# Reading a Helical Binder on HscB, One Swap at a Time

The binder covers a patch of the target where two helices and their neighboring loops meet, a greasy strip of methionine and leucine edged with charged residues. The target is the HscB homolog of Gammaproteobacteria, a co-chaperone that helps deliver iron-sulfur clusters. The binder is a small helical protein of 81 residues. Every structure and outcome here is computed, and no experiment has tested any of them.

Target sequence: MIDFDYFALFGVPPVFTQDLATLKARYLELQQTMHPDNFVNALAHERQLAISYAAAVNEAIKILSCPLQRAIYLLKIKGVDTESETDTQMPMAFLAEQMELREQLMDVSDESERITLENKINDAWQACEKGLTQTLDATPTDLPAARLWVRKMQFYARLREEVQLCLC

Binder at the start: MSEKLLSLLRYMAEILEIVPSEEMARAMRKYLERAYEKFREEISEEEERMLEEMIDAAGRGNYEELFDALIEYVKRRKRER

Predicted complex (target, then binder):
């Protein structure tokens, strides 16, 4: 298996703050190098490297374009696991807030109410993005605080998806 | 509508895995009561009894009993599909 540094692959610094337009432009450039015509006469090992490269480019754009996935990846390459719950303690006030929001979701009956709740969640999501900027892009990096922001963002991501589908 | 109820109850179970405490269980009572009142005419008699059990356990702060009841509800809904 070939292990790629996604930031290096896209020629961007390994930081949380990224410009989506830059990422998309890099993706388009990289797609041109992945065209099958470039490998018609390639050796077997060269074709395998090209397949691995193409898979990495497609995965990298998915990961780097999403703030939550970008933060998870950045923490992973810094050696911080965000999938284990052994070291994560969520504040009780945060979990109570999440219950309040889910109660509000149960009460949504029309598109106007859905949009109002979605906007509240989007504001909370943006606060998480600011928290990640302040912790991951700081010198020195505050990895424990960044990990907590990722956990909060994961809760809001799930809730936002539910709000988007609650009237369907 | 039952999907909205399931979503809340599944989330409560997740919270109790993170914060298995008397205080958290008691905090859940009001949300369970509001959910019961909102859905009582849309849920089965068995689901109603399960919610009543959850409300009682929450009121007593018995987070282990509450968690078990929440998990049983989630497992029941998967089997009935």
């Amino acid at each position: 298996m070939i292990d790629f540094d996604y930031f290096a692959l896209f020629g961007v610094p390994p930081v949380f703050t990224q410009d989506l337009a830059t990422l998309k432009a890099r993706y388009l450039e990289l797609q041109q190098t992945m065209h099958p015509d470039n490998f018609v006469n390639a050796l077997a090992h060269e074709r395998q490297l090209a397949i691995s490269y193409a898979a990495a480019v497609n995965e990298a754009i998915k990961i780097l374009s999403c703030p939550l996935q970008r933060a998870i990846y950045l923490l992973k390459i810094k050696g911080v696991d965000t999938e284990s719950e052994t070291d994560t303690q969520m504040p009780m006030a945060f979990l109570a807030e999440q219950m309040e929001l889910r109660e509000q979701l149960m009460d949504v009956s029309d598109e106007s109410e859905r949009i109002t709740l979605e906007n509240k969640i989007n504001d909370a999501w943006q606060a998480c993005e600011k928290g990640l900027t302040q912790t991951l892009d700081a010198t020195p990096t505050d990895l424990p605080a960044a990990r907590l922001w990722v956990r909060k963002m994961q809760f809001y991501a799930r809730l936002r998806e539910e709000v988007q589908l609650c009237l369907c | 509508m039952s999907e909205k109820l399931l979503s809340l109850l599944r989330y409560m179970a997740e919270i109790l895995e993170i914060v298995p405490s008397e205080e958290m269980a008691r905090a859940m009572r009001k949300y369970l009561e509001r959910a019961y009142e909102k859905f009582r005419e849309e849920i089965s008699e068995e689901e109603e009894r399960m919610l009543e059990e959850m409300i009682d356990a929450a009121g007593r702060g018995n987070y282990e009993e509450l968690f078990d009841a929440l998990i049983e509800y989630v497992k029941r809904r998967k089997r009935e599909r």

On the target, the greasy strip includes M92, L95, M99 and M106. Around it lie the acids E100, E103, D107 and E162 and the bases R102 and R158. Binder helices 1 and 2 cover this patch. At the start, L8 and F39 rest against M106, Y31 and M28 against M99, and I18 against M90 and F155. Among the charged pairs, E14 meets R158 and K38 meets D107.

1. What happens when helix 1 of the starting design takes two swaps, L8F in its middle and I18A at its end? The mutant is predicted to boost binding, and it becomes the best design so far. L8 touches only M106, whereas F8 reaches R102, E103 and M106. I18 gives up its contacts with M90 and F155, and A18 has no steady contact with the target. A likely reason for the gain is the larger greasy surface of phenylalanine, though the two swaps are not separated.

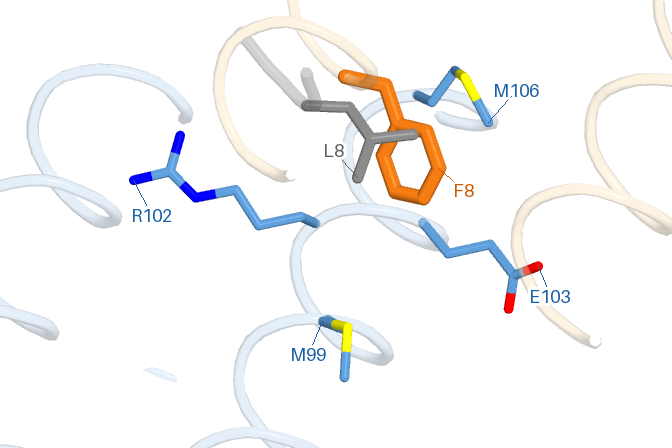
Close-up of L8F, with the old side chain gray, the new one orange and target residues M99, R102, E103 and M106 blue. In every panel, a dashed line is a polar contact in that particular model; only those that persist from model to model count as bonds in the text.

2. Can a charge replace one tyrosine and a larger ring the other, as in Y11R/Y31W? This mutant is predicted to be harmless but no better, so F8 and A18 carry on without it. Y11 lies against Q98 and R102. R11 forms a salt bridge with E162 but also sits near two like charges, R102 and R158, which may cancel the benefit. On helix 2, W31 keeps Y31's hydrogen bond to E100 and its contact with M99, but loses touch with E103.

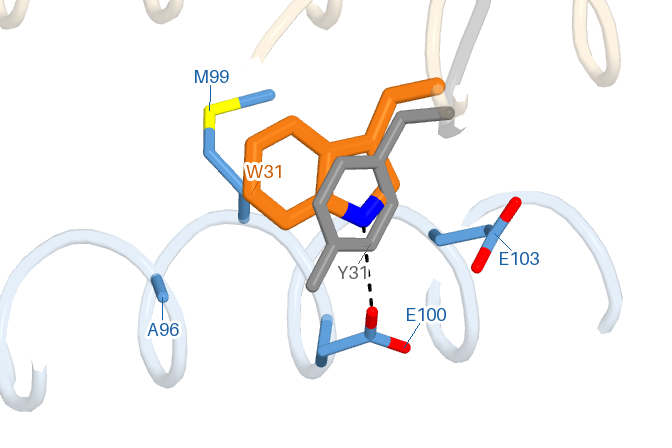
Close-up of Y31W, with target residues A96, M99, E100 and E103.

3. How does helix 2 take a charge in place of a greasy residue and the loss of a charge nearby, M24K/R34Q? Computed binding stays about level, and the best design so far is kept. M24 lies against M92 and L95, while K24 has no steady contact. R34 forms salt bridges with E100 and E103, and Q34, which has no charge, only grazes E103. The binder also shifts on the target, with F8 and Y11 gaining contact with M99 while K4 loses its hold on M106 and V108. Those exchanges may offset one another.

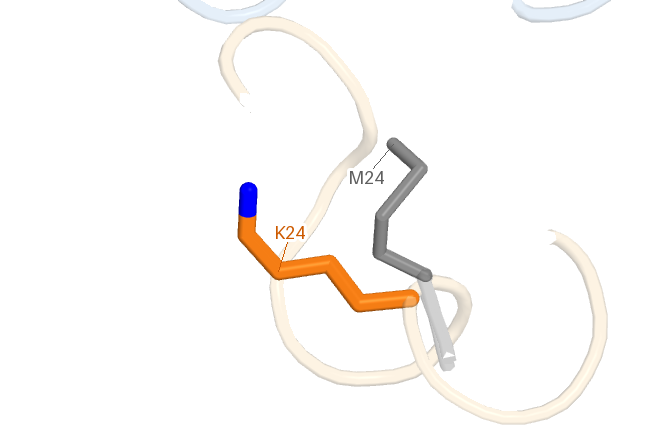
Close-up of M24K, with the old binder laid onto the new pose; no target residue is close enough to be drawn.

4. Does a slightly larger greasy residue help in helix 2, where A35 faces M106? A35V is expected to leave affinity essentially unchanged, and A35 stays. The alanine makes only light contact with M106, and the valine presses against it more firmly. Meanwhile K4 loses its hydrogen bond to the backbone of V108. The small gain in greasy contact may simply be balanced by that loss.

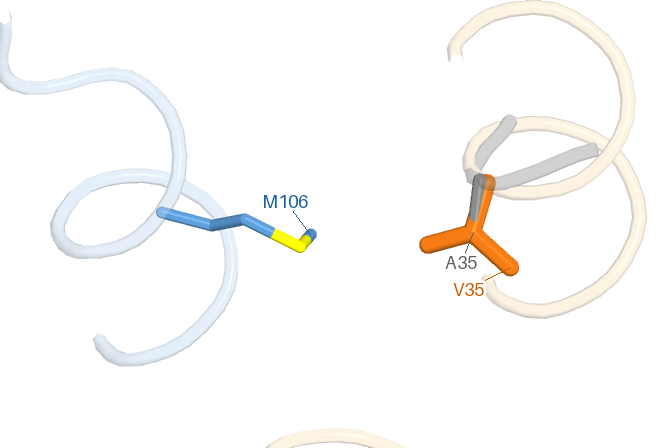
Close-up of A35V, with target residue M106.

5. What if position 8 returns to leucine while position 11 takes a positive charge, F8L/Y11R? The mutant is expected to reduce affinity sharply, and it is dropped. L8 keeps M106 but loses R102 and E103. R11 again pairs with E162 while sitting close to the like charges of R102 and R158. Y11R was harmless beside Y31W, so suspicion falls on the smaller side chain at position 8, although no mutant here tests F8L alone.

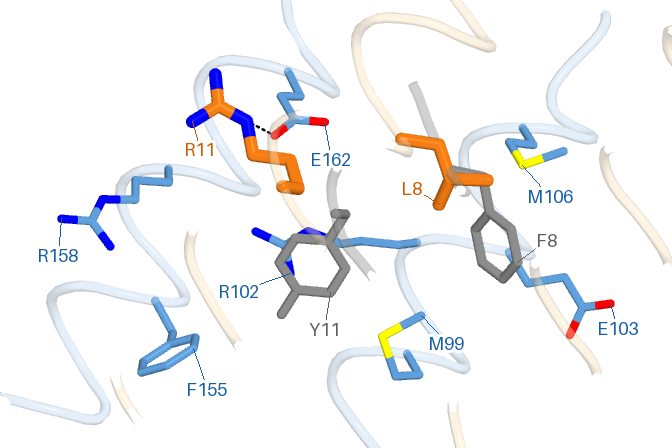
Close-up of Y11R and F8L, with target residues M99, R102, E103, M106, F155, R158 and E162.

6. Acids lie near position 8, so could a positive charge serve there, in F8R/K38R? This pair is predicted to destabilize the complex strongly, and F8 and K38 remain. R8 does form salt bridges with E103 and D107, but it gives up the contacts with R102 and M106. R38 keeps the salt bridge that K38 makes with D107. The new charge pairs may not repay the lost greasy contact, though the swaps came together.

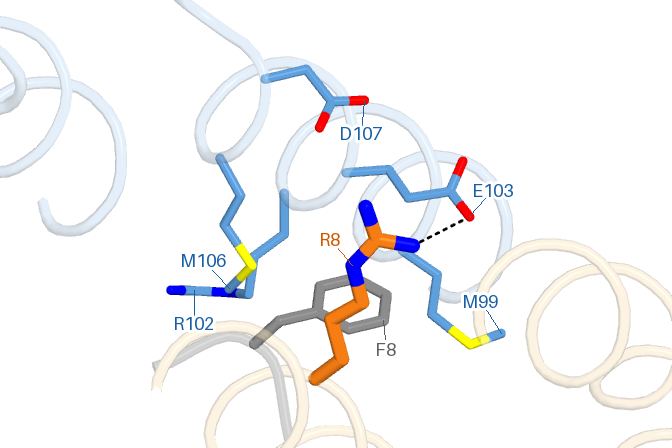
Close-up of F8R, with target residues M99, R102, E103, M106 and D107.

7. What follows from a larger ring in helix 1 and a proline in helix 2, Y11W/F39P? Computed binding goes down, and the best design so far is unchanged. The binder settles in a different pose. W11 no longer has the contacts Y11 made with Q98 and R102, and P39 loses F39's contact with M106. Proline fits poorly inside a helix, which may contribute, but this mutant cannot say which swap does the harm.

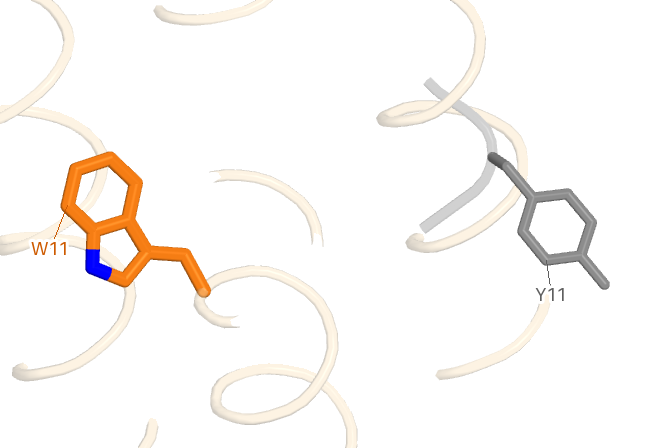
Close-up of Y11W, with the old binder laid onto the new pose; no target residue is close enough to be drawn.

8. Near the start of helix 1, does it matter which basic residue sits at position 4? K4R is predicted to be harmless, with no real gain, so the lysine stays. K4 touches M106 and its side chain hydrogen-bonds to the backbone of V108. R4 keeps both and adds a hydrogen bond to the backbone of M106. Both residues are long and positively charged, which probably explains why they are interchangeable here.

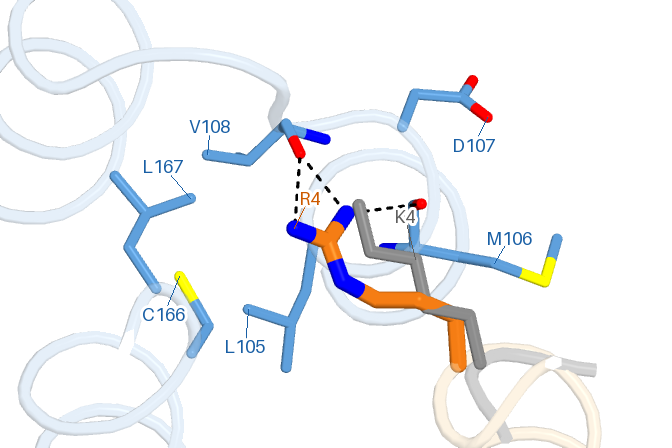
Close-up of K4R, with target residues L105, M106, D107, V108, C166 and L167.

9. How does the interface take a charge in helix 1 together with a glycine in helix 2, M12K/A35G? The pair is predicted to be very harmful, and both swaps are discarded. Before them, M12 and A35 make only light contact with M99 and M106. Afterward the model cannot place the binder reliably, so there are no new contacts to read. A charged lysine is a poor match for greasy M99, and that may be part of the trouble, but the blame cannot be divided.

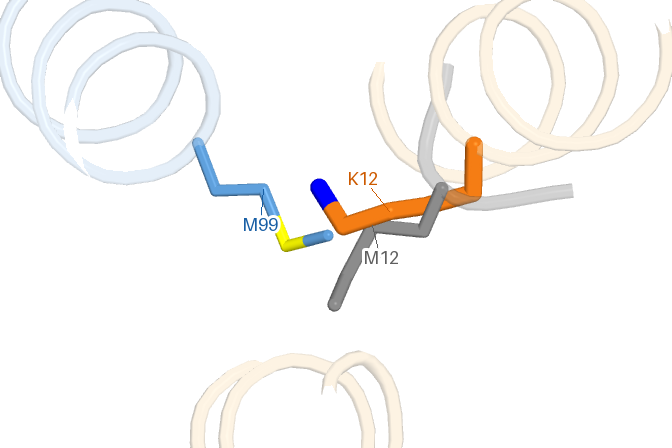
Close-up of M12K, with target residue M99.

10. What if the side chain at position 11 is removed, with Y11G as the only swap? The mutant is predicted to stabilize the complex, and G11 joins F8 and A18 in the best design so far. Y11 lies against Q98 and R102, while G11 only grazes R102. Nearby, S7 gains a hydrogen bond to E162, and M12 now rests against M99 and R102. Perhaps losing the bulky ring lets these neighbors settle better, but the contacts alone do not prove it.

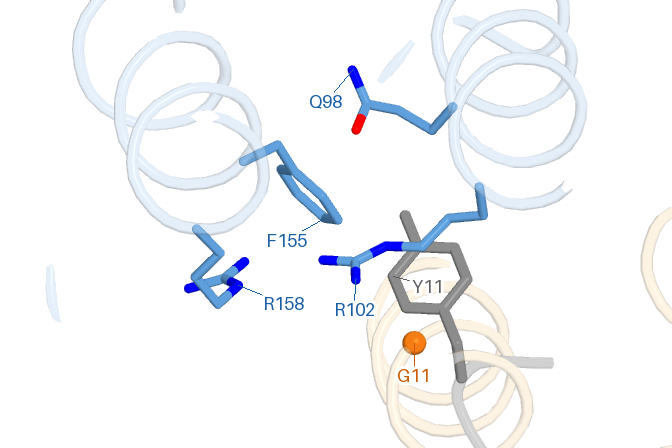
Close-up of Y11G, with target residues Q98, R102, F155 and R158.

11. Would a ring without tyrosine's hydroxyl do well at position 11, alongside a close relative of isoleucine at 15, in G11F/I15L? Computed binding barely moves, and glycine and isoleucine are retained. F11 gains contact with Q98, M99 and R102. L15 keeps L95 and M99, trading Q98 for F155. In exchange, S7 loses its hydrogen bond to E162 and M12 its contact with R102. The added greasy contact may be offset by these losses.

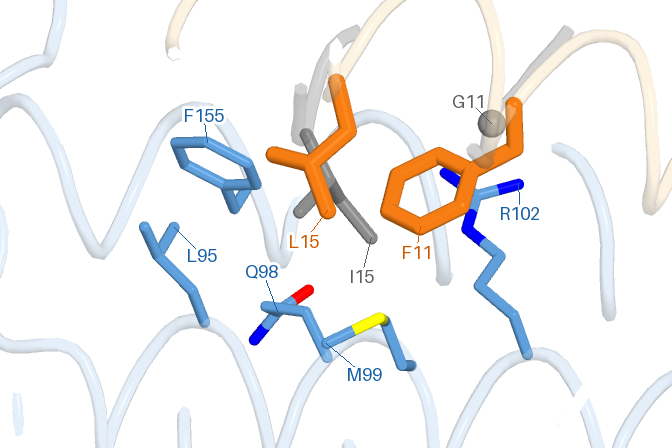
Close-up of I15L and G11F, with target residues L95, Q98, M99, R102 and F155.

12. What do a smaller greasy residue and a smaller, more polar ring do in helix 2, as M24V/Y31H? The mutant is expected to enhance affinity, and V24 and H31 are carried forward. M24 lies against M92, L95 and M99, and V24 only skims them. Y31 touches M99, E100 and E103 and hydrogen-bonds to E100, while H31 keeps M99 and hydrogen-bonds to E103 instead. R34 moves its salt bridge from E103 to D107. A polar ring may suit the mix of methionine and acid here, but the credit belongs to the pair.

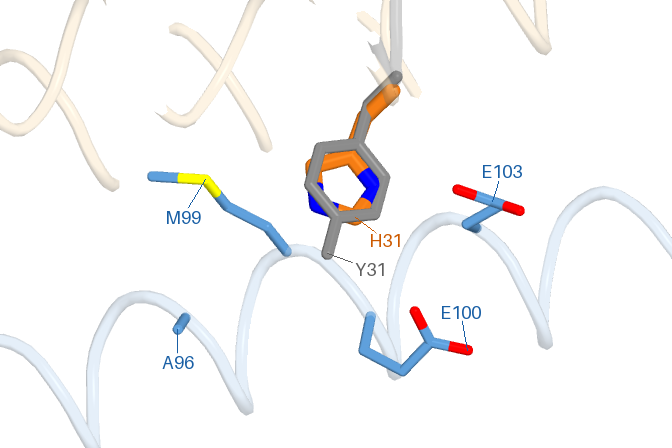
Close-up of Y31H, with target residues A96, M99, E100 and E103.

13. Does a hydroxyl on the ring at position 39 matter, with a charge reversal in helix 3 beside it, F39Y/E46R? The pair is predicted to be harmless, without a gain, and neither swap is kept. F39 and Y39 both rest against M106, and position 46 has no steady contact with the target before or after. The likely reason is that the aromatic ring at 39 is preserved.

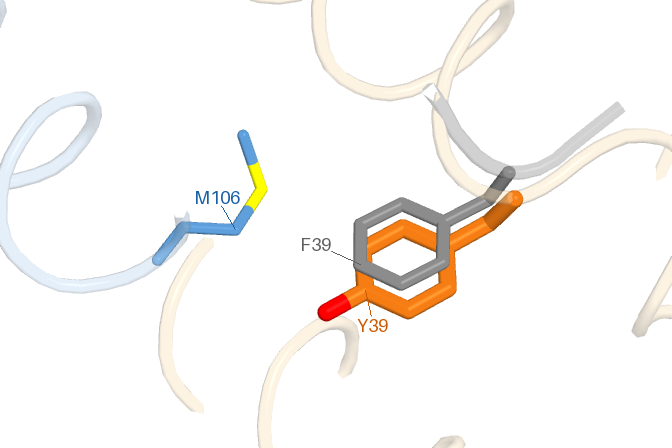
Close-up of F39Y, with target residue M106.

14. How does the best design so far respond to an acid at position 8 and a greasy residue at 31, F8D/H31I? Binding is predicted to diminish severely, so F8 and H31 stay. F8 had touched R102, E103 and M106, and H31 had touched M99 and hydrogen-bonded to E103. The model finds no reliable placement for this mutant, so its contacts cannot be read. A negative charge near E103 is likely unfavorable, though H31I may also play a part.

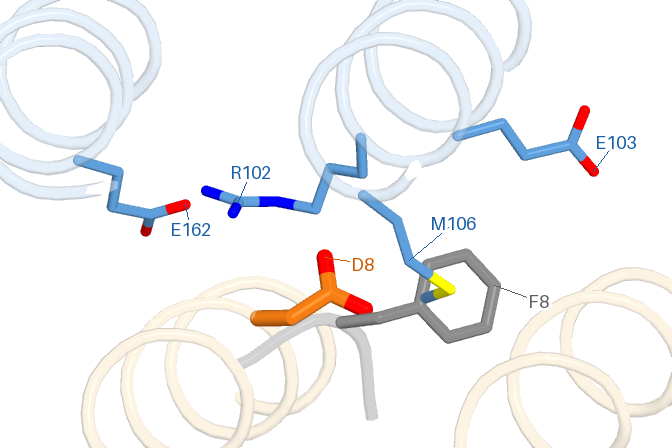
Close-up of F8D, with target residues R102, E103, M106 and E162.

15. Can helix 2 use a longer greasy side chain at position 27, as in A27M? The swap is predicted to make little difference, and alanine stays. A27 touches M99, while M27 also reaches M92 and A96, and V24 gains contact with M92. The contacts do not explain why this extra greasy surface brings no predicted gain.

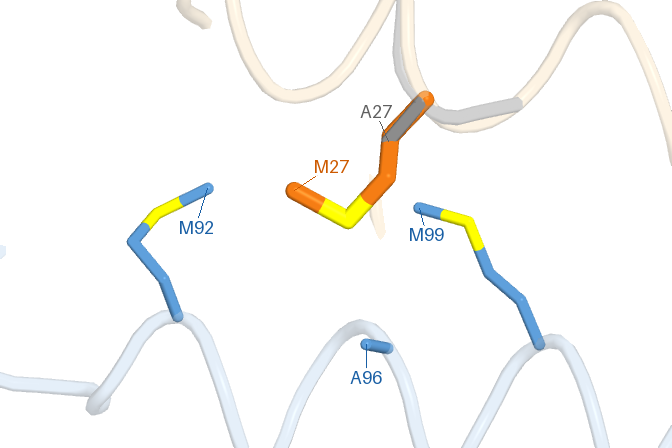
Close-up of A27M, with target residues M92, A96 and M99.

The overall best is the mutant that added M24V/Y31H. It carries L8F, Y11G, I18A, M24V and Y31H, and its predicted binding is far better than that of the starting design.

Final binder: MSEKLLSFLRGMAEILEAVPSEEVARAMRKHLERAYEKFREEISEEEERMLEEMIDAAGRGNYEELFDALIEYVKRRKRER

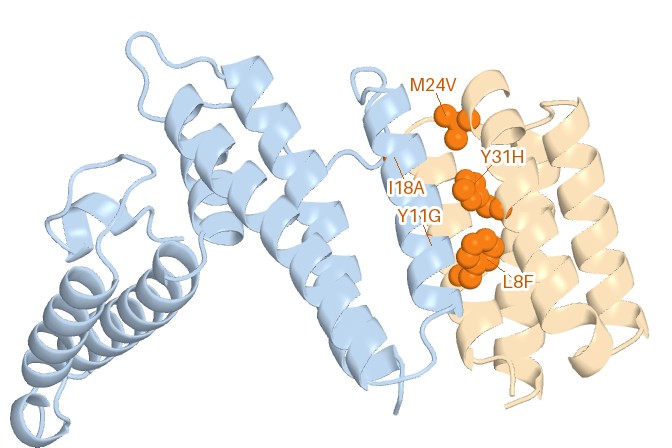
The whole final complex, with the target pale blue, the binder pale orange and the side chains that differ from the start shown as orange spheres.

What does this target want from a binder? At position 8, the predictions favor phenylalanine against M106, R102 and E103. Leucine, arginine and aspartate there all came with large predicted losses, each beside another swap. Position 11 needs no large side chain: glycine alone improves on tyrosine, and phenylalanine, tried with I15L, does no better than glycine.

Facing M99, a greasy residue at 12 looks safer than lysine, though lysine was tried only with A35G. Isoleucine or leucine seems to serve at 15. The pair V24 and H31 is favored, with the credit shared. Alanine is enough at 27 and 35, where larger greasy residues add nothing.

Near the acids and the end of the strip, a basic residue suits position 4, and K38 keeps a salt bridge with D107. R34 also pairs with acids, but its loss beside M24K was harmless. An aromatic ring at 39 suits M106.

The predictions advise against an acid at 8 and, less certainly, a proline at 39. More contact is not always better.